Mutating a nanobody against an SDR family oxidoreductase

The target, an SDR family oxidoreductase from an Actinomycetes bacterium (possibly one domain of it): MTTVIRQRPCNSLDDISRQLREAFLALRQAIATESPVVIVVSAPDLLGQDSLEGAALATGLVGLMRAATFEGSSKGWHVNVLAVNPEEEPAAEMIEIASQHGSLKGQILNLSSGQFGKIVP

The starting nanobody: QVQLVESGGGLVQAGDSLRLSCAASGRTLLLAAMGWFRQAPGKERERVASINLFYKTTDYADSVKGRFTISRDNAKRTLYLQMNTLKPEDTAVYYCAALSVTNTLYWGQGTQVTVSS

Folding the sequences together gives this model.
């Protein structure tokens, strides 16, 4: 089944390093076995709206997503990031869609639309 | 590729109600939010109401709170805006909008709502 690599709470440099190391190893193995993976990060952390530690971790996970998708591309493998609020569970239908490919390759998929009303032409 | 088609606009008197509909077609599974915007002559387009399609949270402009209700029929893939107690200040072109999980923004063609005294 799809492996979910979820950003966990982070309040130290050691937490950043540990979680990025774990994600790195999981992604490298998933590429080798062509196993489906999705990464879940904090939407506020991607926007830099909480902490330095959270932002560094979330952004680092996005960087790993991009590098892993590039590395796996010759095999037709990829990974996507789902961005949610910390208290939200990633929608099950989006985990399935994001892991099963199609037109979504190495994308940040935002399930939190709190900024929708601020998008004005 | 998402197409949005609004309907339900028209000319009404102050105090009347109208219900706008927005039919969405295409790759709608990737939509994260939908909403209604409006633009009166000489003014900038403003958000009226929005709904998150995963978590169902809604948000409204202060000027319409208590009078307008946004809703969605999942089976019909249709977004509604129920507009009660209409005022001349609500006169505008109303646009349906949708935001994908990849931040692609889709707009409908708009439907005119005119509220006379």
């Amino acid at each position: 089944m799809t492996t979910v690599i979820r950003q966990r709470p982070c309040n130290s440099l050691d937490d950043i390093s540990r979680q990025l190391r774990e994600a790195f190893l999981a992604l490298r193995q998933a590429i080798a076995t062509e196993s489906p993976v999705v990464i879940v990060v904090s939407a506020p952390d991607l926007l830099g709206q909480d902490s330095l530690e959270g932002a560094a971790l979330a952004t680092g996970l996005v960087g790993l997503m991009r590098a892993a998708t590039f590395e796996g591309s010759s095999k037709g493998w990829h990974v996507n990031v789902l961005a949610v609020n910390p208290e939200e569970e990633p929608a099950a239908e989006m985990i399935e869609i994001a892991s099963q490919h199609g037109s979504l390759k190495g994308q940040i998929l935002n399930l939190s639309s709190g900024q929708f009303g601020k998008i004005v032409p | 590729q998402v197409q949005l088609v609004e309907s339900g606009g028209g000319l009404v008197q102050a105090g009347d109600s109208l219900r706008l509909s927005c039919a969405a077609s295409g790759r709608t599974l990737l939509l994260a939010a939908m909403g209604w915007f409006r633009q009166a002559p000489g003014k900038e387009r403003e958000r009226v109401a929005s709904i998150n399609l995963f978590y169902k949270t809604t948000d409204y402009a202060d000027s319409v709170k208590g009078r307008f209700t946004i809703s969605r029929d999942n089976a019909k893939r249709t977004l509604y805006l129920q507009m009660n107690t209409l005022k001349p200040e609500d006169t505008a072109v109303y646009y349906c909008a949708a935001l994908s999980v990849t931040n692609t923004l889709y707009w409908g063609q708009g439907t005119q709502v005119t509220v006379s005294s």

The site combines the target's Glu88 to Met94 stretch, a loop holding Ser103 and Leu104, the segment from Leu109 to Ser113, and a largely nonpolar tail bearing Phe116, Ile119 and Pro121. Numbering runs sequentially along each chain, without an antibody scheme. All structures here are predictions, and every outcome is computed from them rather than measured. Each design is compared with the working design, the best so far. Mutations are always in the nanobody.

1. N52H with V101M is predicted to bind worse than the start. In CDR2, His52 keeps the hydrogen bond that Asn52 makes to the backbone of target Leu111, but only rests against Ser113 instead of bonding to it. In CDR3, Met101 retains the backbone pairing with target Asn110 and exchanges Met94 for Ile97 and Leu111. The lost hydrogen bond may matter, but the two effects cannot be separated.

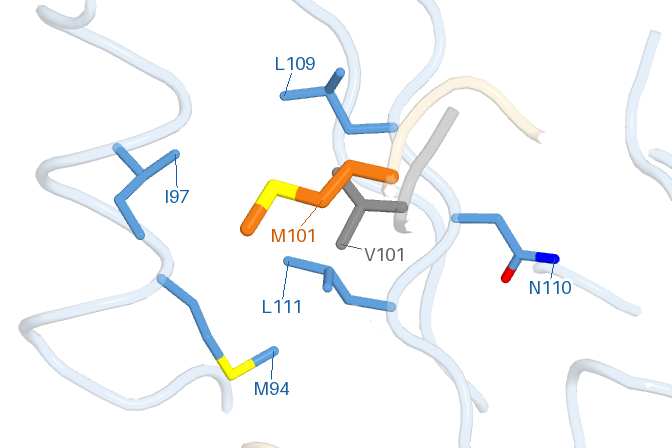
V101M beside target Met94, Ile97, Leu109, Asn110 and Leu111, with the old side chain gray, the new one orange and target residues blue. Throughout, dashed lines are the polar contacts of just the one model drawn; a bond that most other predictions lack is treated as absent in the text.

2. L29Y with Y55F scores far below the working design. No reliable complex emerges, so only the old contacts can be read. Leu29 in CDR1 merely grazes the target, whereas Tyr55 in CDR2 lies against target Glu88 and Leu111 and hydrogen-bonds to the Glu89 backbone. Phenylalanine lacks the hydroxyl, a plausible but unisolated cause.

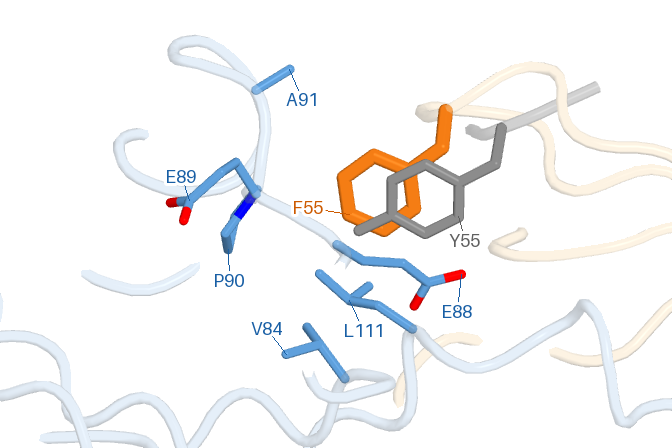
Y55F near target Glu88, Glu89 and Leu111.

3. N52G with L99M is expected to reduce affinity. Met99 in CDR3 covers target Phe116 and Ile119 as leucine does. Gly52, having no side chain, gives up the hydrogen bonds to target Leu111 and Ser113, which makes it the likelier source of the loss.

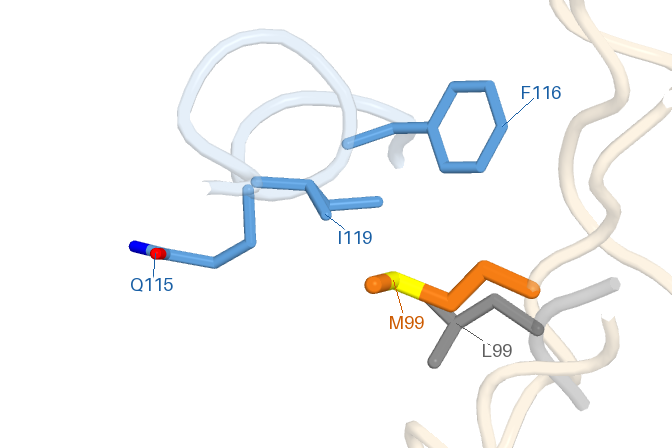
L99M beside target Gln115, Phe116 and Ile119.

4. Y55H alone is predicted to be strongly deleterious, and the nanobody cannot be placed with confidence. Histidine is aromatic and can form hydrogen bonds, but it is shorter than tyrosine. It probably cannot both reach the backbone of target Glu89 and cover Leu111.

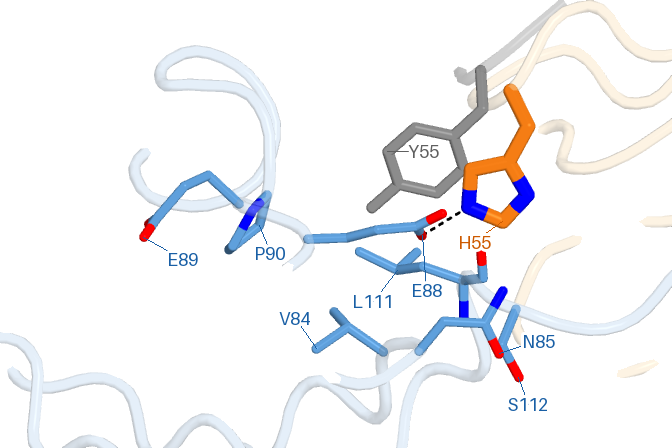
Y55H near target Glu88, Glu89 and Leu111.

5. V101L is far inferior by the score and leaves the binding mode uncertain. Val101 sits against target Met94 and Leu109 while its backbone pairs with Asn110. Leucine is also hydrophobic but branches one carbon farther out, so shape is the likely problem. The unbranched methionine of design 1 can preserve the pairing.

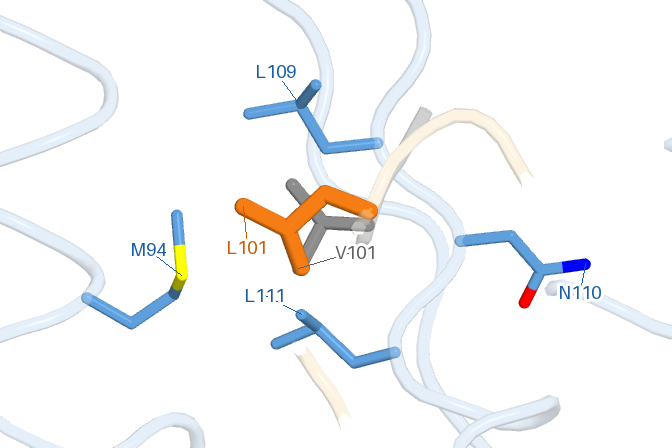
V101L near target Met94, Leu109, Asn110 and Leu111.

6. R27S, L30E and Y55H together are predicted to bind much worse, with no dependable complex. The CDR1 mutations remove the arginine that bonds to target Ser103 and put a charge where leucine meets target Leu104. Since Y55H is damaging alone, this design says little about either.

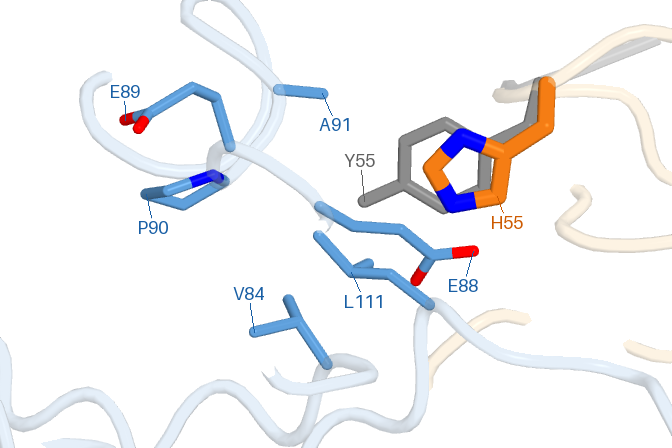
Y55H near target Glu88, Glu89 and Leu111, with the variant overlaid on the earlier design's pose.

7. A32I scores far below the working design and yields no trustworthy placement. Ala32 in CDR1 only brushes target Asn110 and Ser113. Light contact need not mean spare room, and a bulky, branched side chain may crowd the interface or distort the loop.

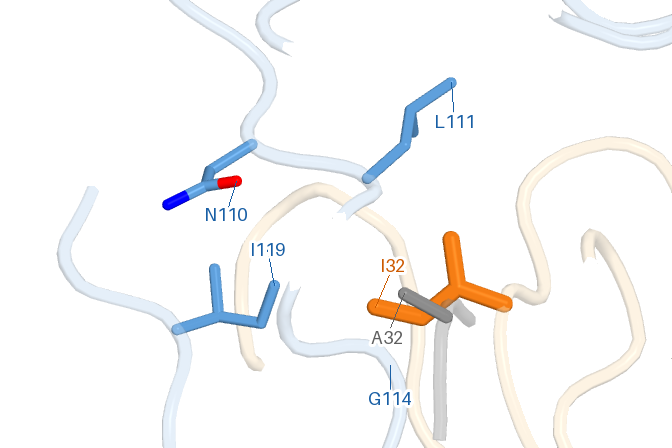
A32I near target Asn110, Leu111, Gly114 and Ile119.

8. F54Y with V101M is predicted to bind better and becomes the working design. In CDR2, Tyr54 keeps the ring's contacts with target Ala91, Met94 and Leu111, leaves Glu93, and adds a hydrogen bond to the Ala91 backbone. Met101 keeps all of valine's partners and also reaches target Leu111, while Tyr55 gains a bond to the target's Asn85 backbone. V101M also appears in the poorer design 1, so either Tyr54 supplies the gain or methionine's value depends on its neighbors.

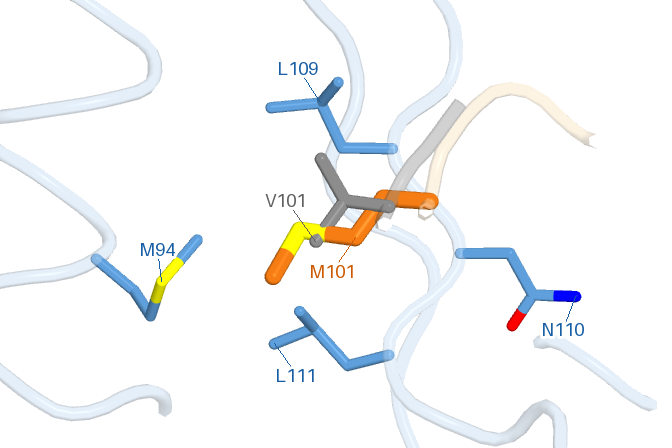
V101M against target Met94, Leu109, Asn110 and Leu111.

9. L29Y, A33S and N52H together are expected to enhance affinity, and all are carried forward. Leu29 lies against target Ile97, whereas the larger Tyr29 reaches His101 and Ser103. Ser33 in CDR1 stays against target Phe116, and His52 keeps the bond to Leu111 while losing that to Ser113. The recently gained bonds to target Ala91 and Asn85 disappear, but the nanobody's 54, 55 and 99 side chains broaden their packing. No mutation can be credited alone, though L29Y and N52H, both seen in poorer designs, are evidently acceptable here.

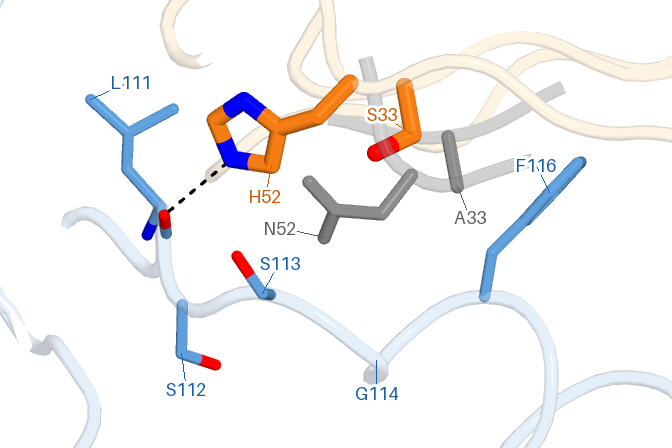
N52H and A33S beside target Leu111, Ser113 and Phe116.

10. Y29L with A32G is predicted to be strongly deleterious, and no convincing complex forms. The reversion removes the ring that meets target His101 and Ser103. Glycine removes the methyl group near target Asn110 and Leu111 and may loosen CDR1. Either could contribute.

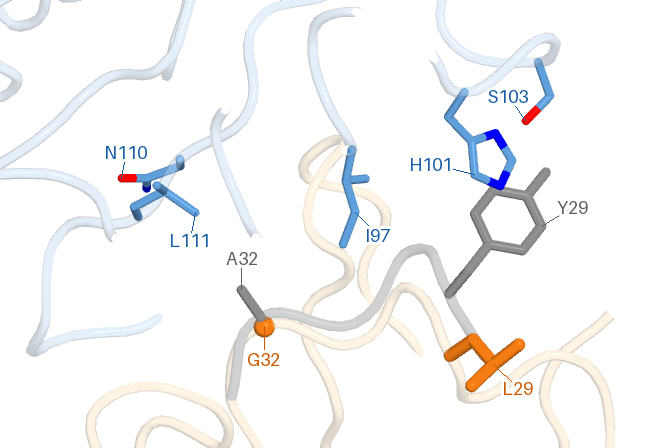
Y29L and A32G near target His101, Ser103, Asn110 and Leu111.

11. A32F is predicted to bind much worse. The new ring does contact target Leu111 and Gln115, and Tyr29 shifts from packing against target Ser103 to hydrogen-bonding with it. These contacts do not explain the drop. Together with A32I, the result suggests that bulk at position 32 strains the fit.

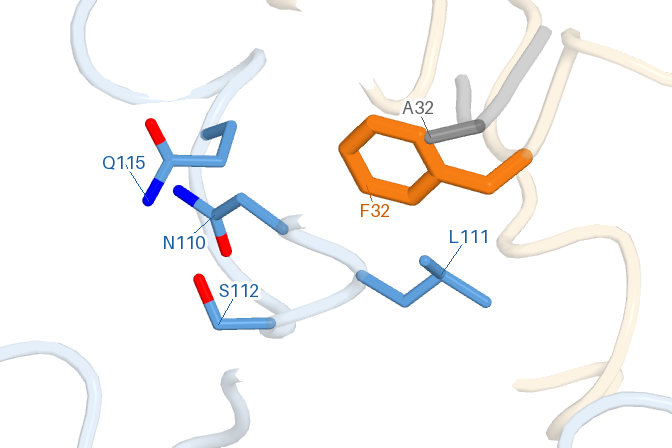
A32F beside target Asn110, Leu111, Ser112 and Gln115.

12. Y29I with L99F scores below the working design. Ile29 retains target His101 but loses Ser103, while Phe99 meets target Gln115, Phe116 and Ile119 just as leucine does. Arg27 and Leu30 regain their contacts with target Ser103 and Leu104, apparently without compensating. The shorter reach at position 29 is a possible cause.

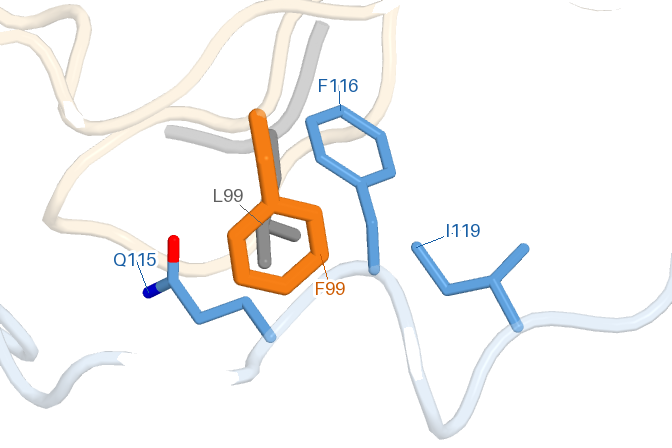
L99F against target Gln115, Phe116 and Ile119.

13. M34W with G35I is expected to reduce affinity sharply, and the placement becomes unreliable. Both original residues, at the end of CDR1, have only marginal contact with target Phe116. Position 34 usually points into a nanobody's core, so the added bulk may disturb the fold as well as crowd Phe116.

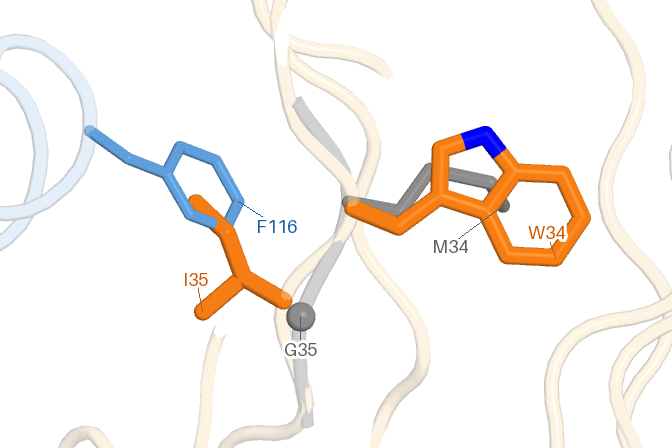
G35I and M34W near target Phe116, with the variant overlaid on the earlier design's pose.

14. S50R with Y55W is far inferior by the score. Ser50 in CDR2 sits against target Phe116, but the long, charged Arg50 loses that contact and only skims Gly114. Trp55 keeps target Glu88, loses Met94, gains Ser113 and bonds to the backbone of Leu111 instead of Glu89. Leu99 also loses target Gln115 and Ile119, suggesting that the larger residues shift the wider interface.

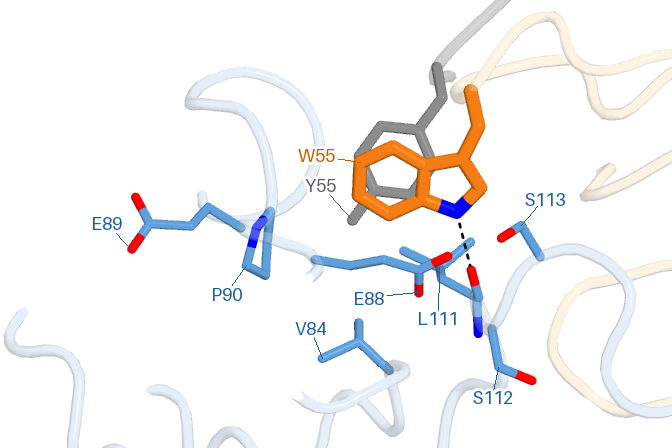
Y55W near target Glu88, Glu89, Leu111 and Ser113.

15. L105I is predicted to be beneficial and joins the working design. This CDR3 residue contacts target Ile119 both before and after. Framework Trp107 now reaches Ile119 as well, while Leu99 loses it. Branching closer to the backbone may let the hydrophobic side chains settle better around the target's tail, although the contacts alone do not establish this.

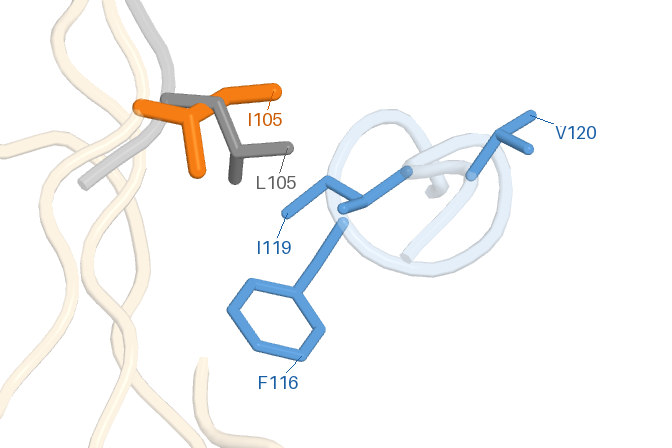
L105I beside target Phe116, Ile119 and Val120.

16. R27I, Y29E and L99S together score far below the working design. Tyr29 covers target His101, Ser103 and Leu104, but neither Glu29 nor Ile27 holds a persistent contact. The small Ser99 keeps target Phe116 and loses Gln115. Framework Phe37 and Arg45 also let go of target Pro121, so the loss probably reflects poorer packing at both ends of the site.

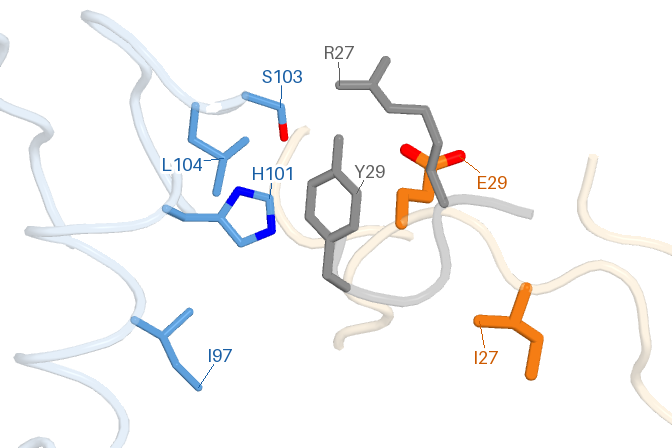
Y29E and R27I near target Ile97, His101, Ser103 and Leu104.

17. R27Q alone is predicted to bind worse. Arg27 has only a glancing contact with target Ser103, and glutamine has no lasting one. So small a change hardly explains the result, but arginine's length or positive charge may help.

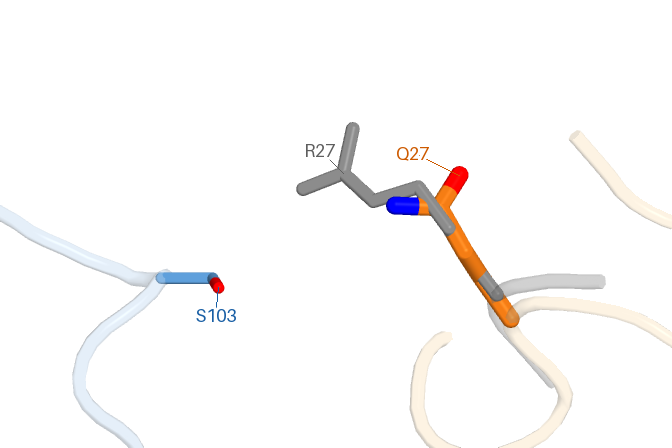
R27Q near target Ser103.

18. L30A with H52L is expected to reduce affinity greatly and gives no credible complex. Leu30 is by now only lightly engaged with target Leu104, while His52 bonds to the Leu111 backbone. A leucine side chain cannot make that bond, so H52L is the more likely cause, although it is not tested alone.

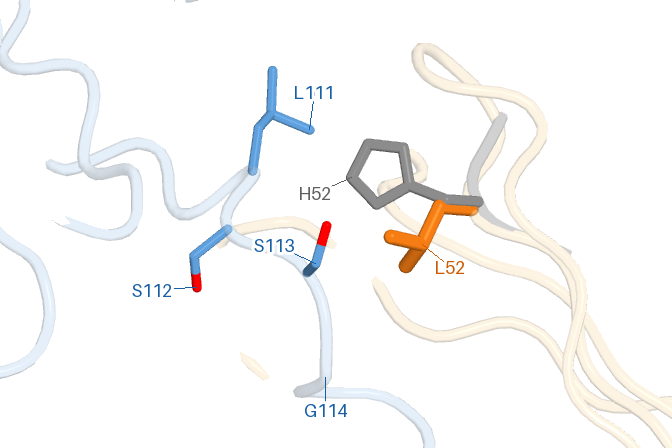
H52L near target Leu111, Ser112, Ser113 and Gly114, with the variant overlaid on the earlier design's pose.

19. A97G with L99F is predicted to be strongly deleterious. In CDR3, Gly97 lacks the methyl group that rests on target Phe116, while Phe99 keeps leucine's partners, Gln115 and Phe116. Framework Phe37 slips from target Ile119 and Pro121 to Val120, and Arg45 loses Pro121. A new bond from nanobody Asn103 to target Asn110 apparently cannot offset this rearrangement of the tail contacts.

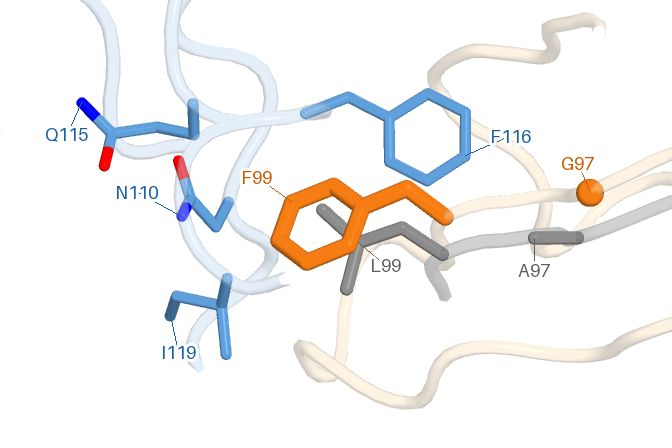
L99F and A97G near target Asn110, Gln115, Phe116 and Ile119.

The best design overall is design 15, which carries L29Y, A33S, N52H, F54Y, V101M and L105I. It is predicted to bind far better than the start, and its modelled interface is confident.

Final sequence: QVQLVESGGGLVQAGDSLRLSCAASGRTYLLASMGWFRQAPGKERERVASIHLYYKTTDYADSVKGRFTISRDNAKRTLYLQMNTLKPEDTAVYYCAALSMTNTIYWGQGTQVTVSS

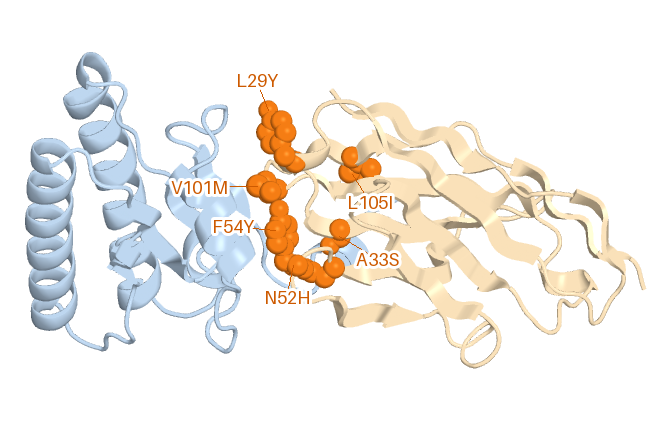
The final complex, with the target pale blue, the nanobody pale orange and the side chains that differ from the start as orange spheres.

The predictions favor a close-fitting enclosure for the target's tail. Target Phe116 is surrounded by the nanobody's small Ser33, Ser50 and Ala97 and its larger Phe37, Arg47 and Leu99. Phe37 and Trp107 cover target Ile119 and Pro121, joined by Arg45 at Pro121 and by position 105 at Ile119, where isoleucine is preferred to leucine. Arg47 also bonds to the backbone of target Gly117 and Ile119.

Across the rest of the site, they favor packing combined with hydrogen bonds to the target's backbone. The nanobody is best served by Tyr55 bonding to Glu89, histidine or asparagine at 52 bonding to Leu111, and methionine or valine at 101 pairing its backbone with Asn110. An aromatic residue at 54, tyrosine in the best design, covers target Met94 and Leu111. Tyr29 suits the target's His101 to Leu104 loop, with arginine retained at 27.

The clearest things to avoid, each tested alone, are bulk at 32, histidine at 55, leucine at 101 and glutamine at 27. Combined mutations also argue, less directly, against any other replacement of Tyr55, glycine or leucine at 52, large residues at 34, 35 and 50, and glycine at 32 or 97.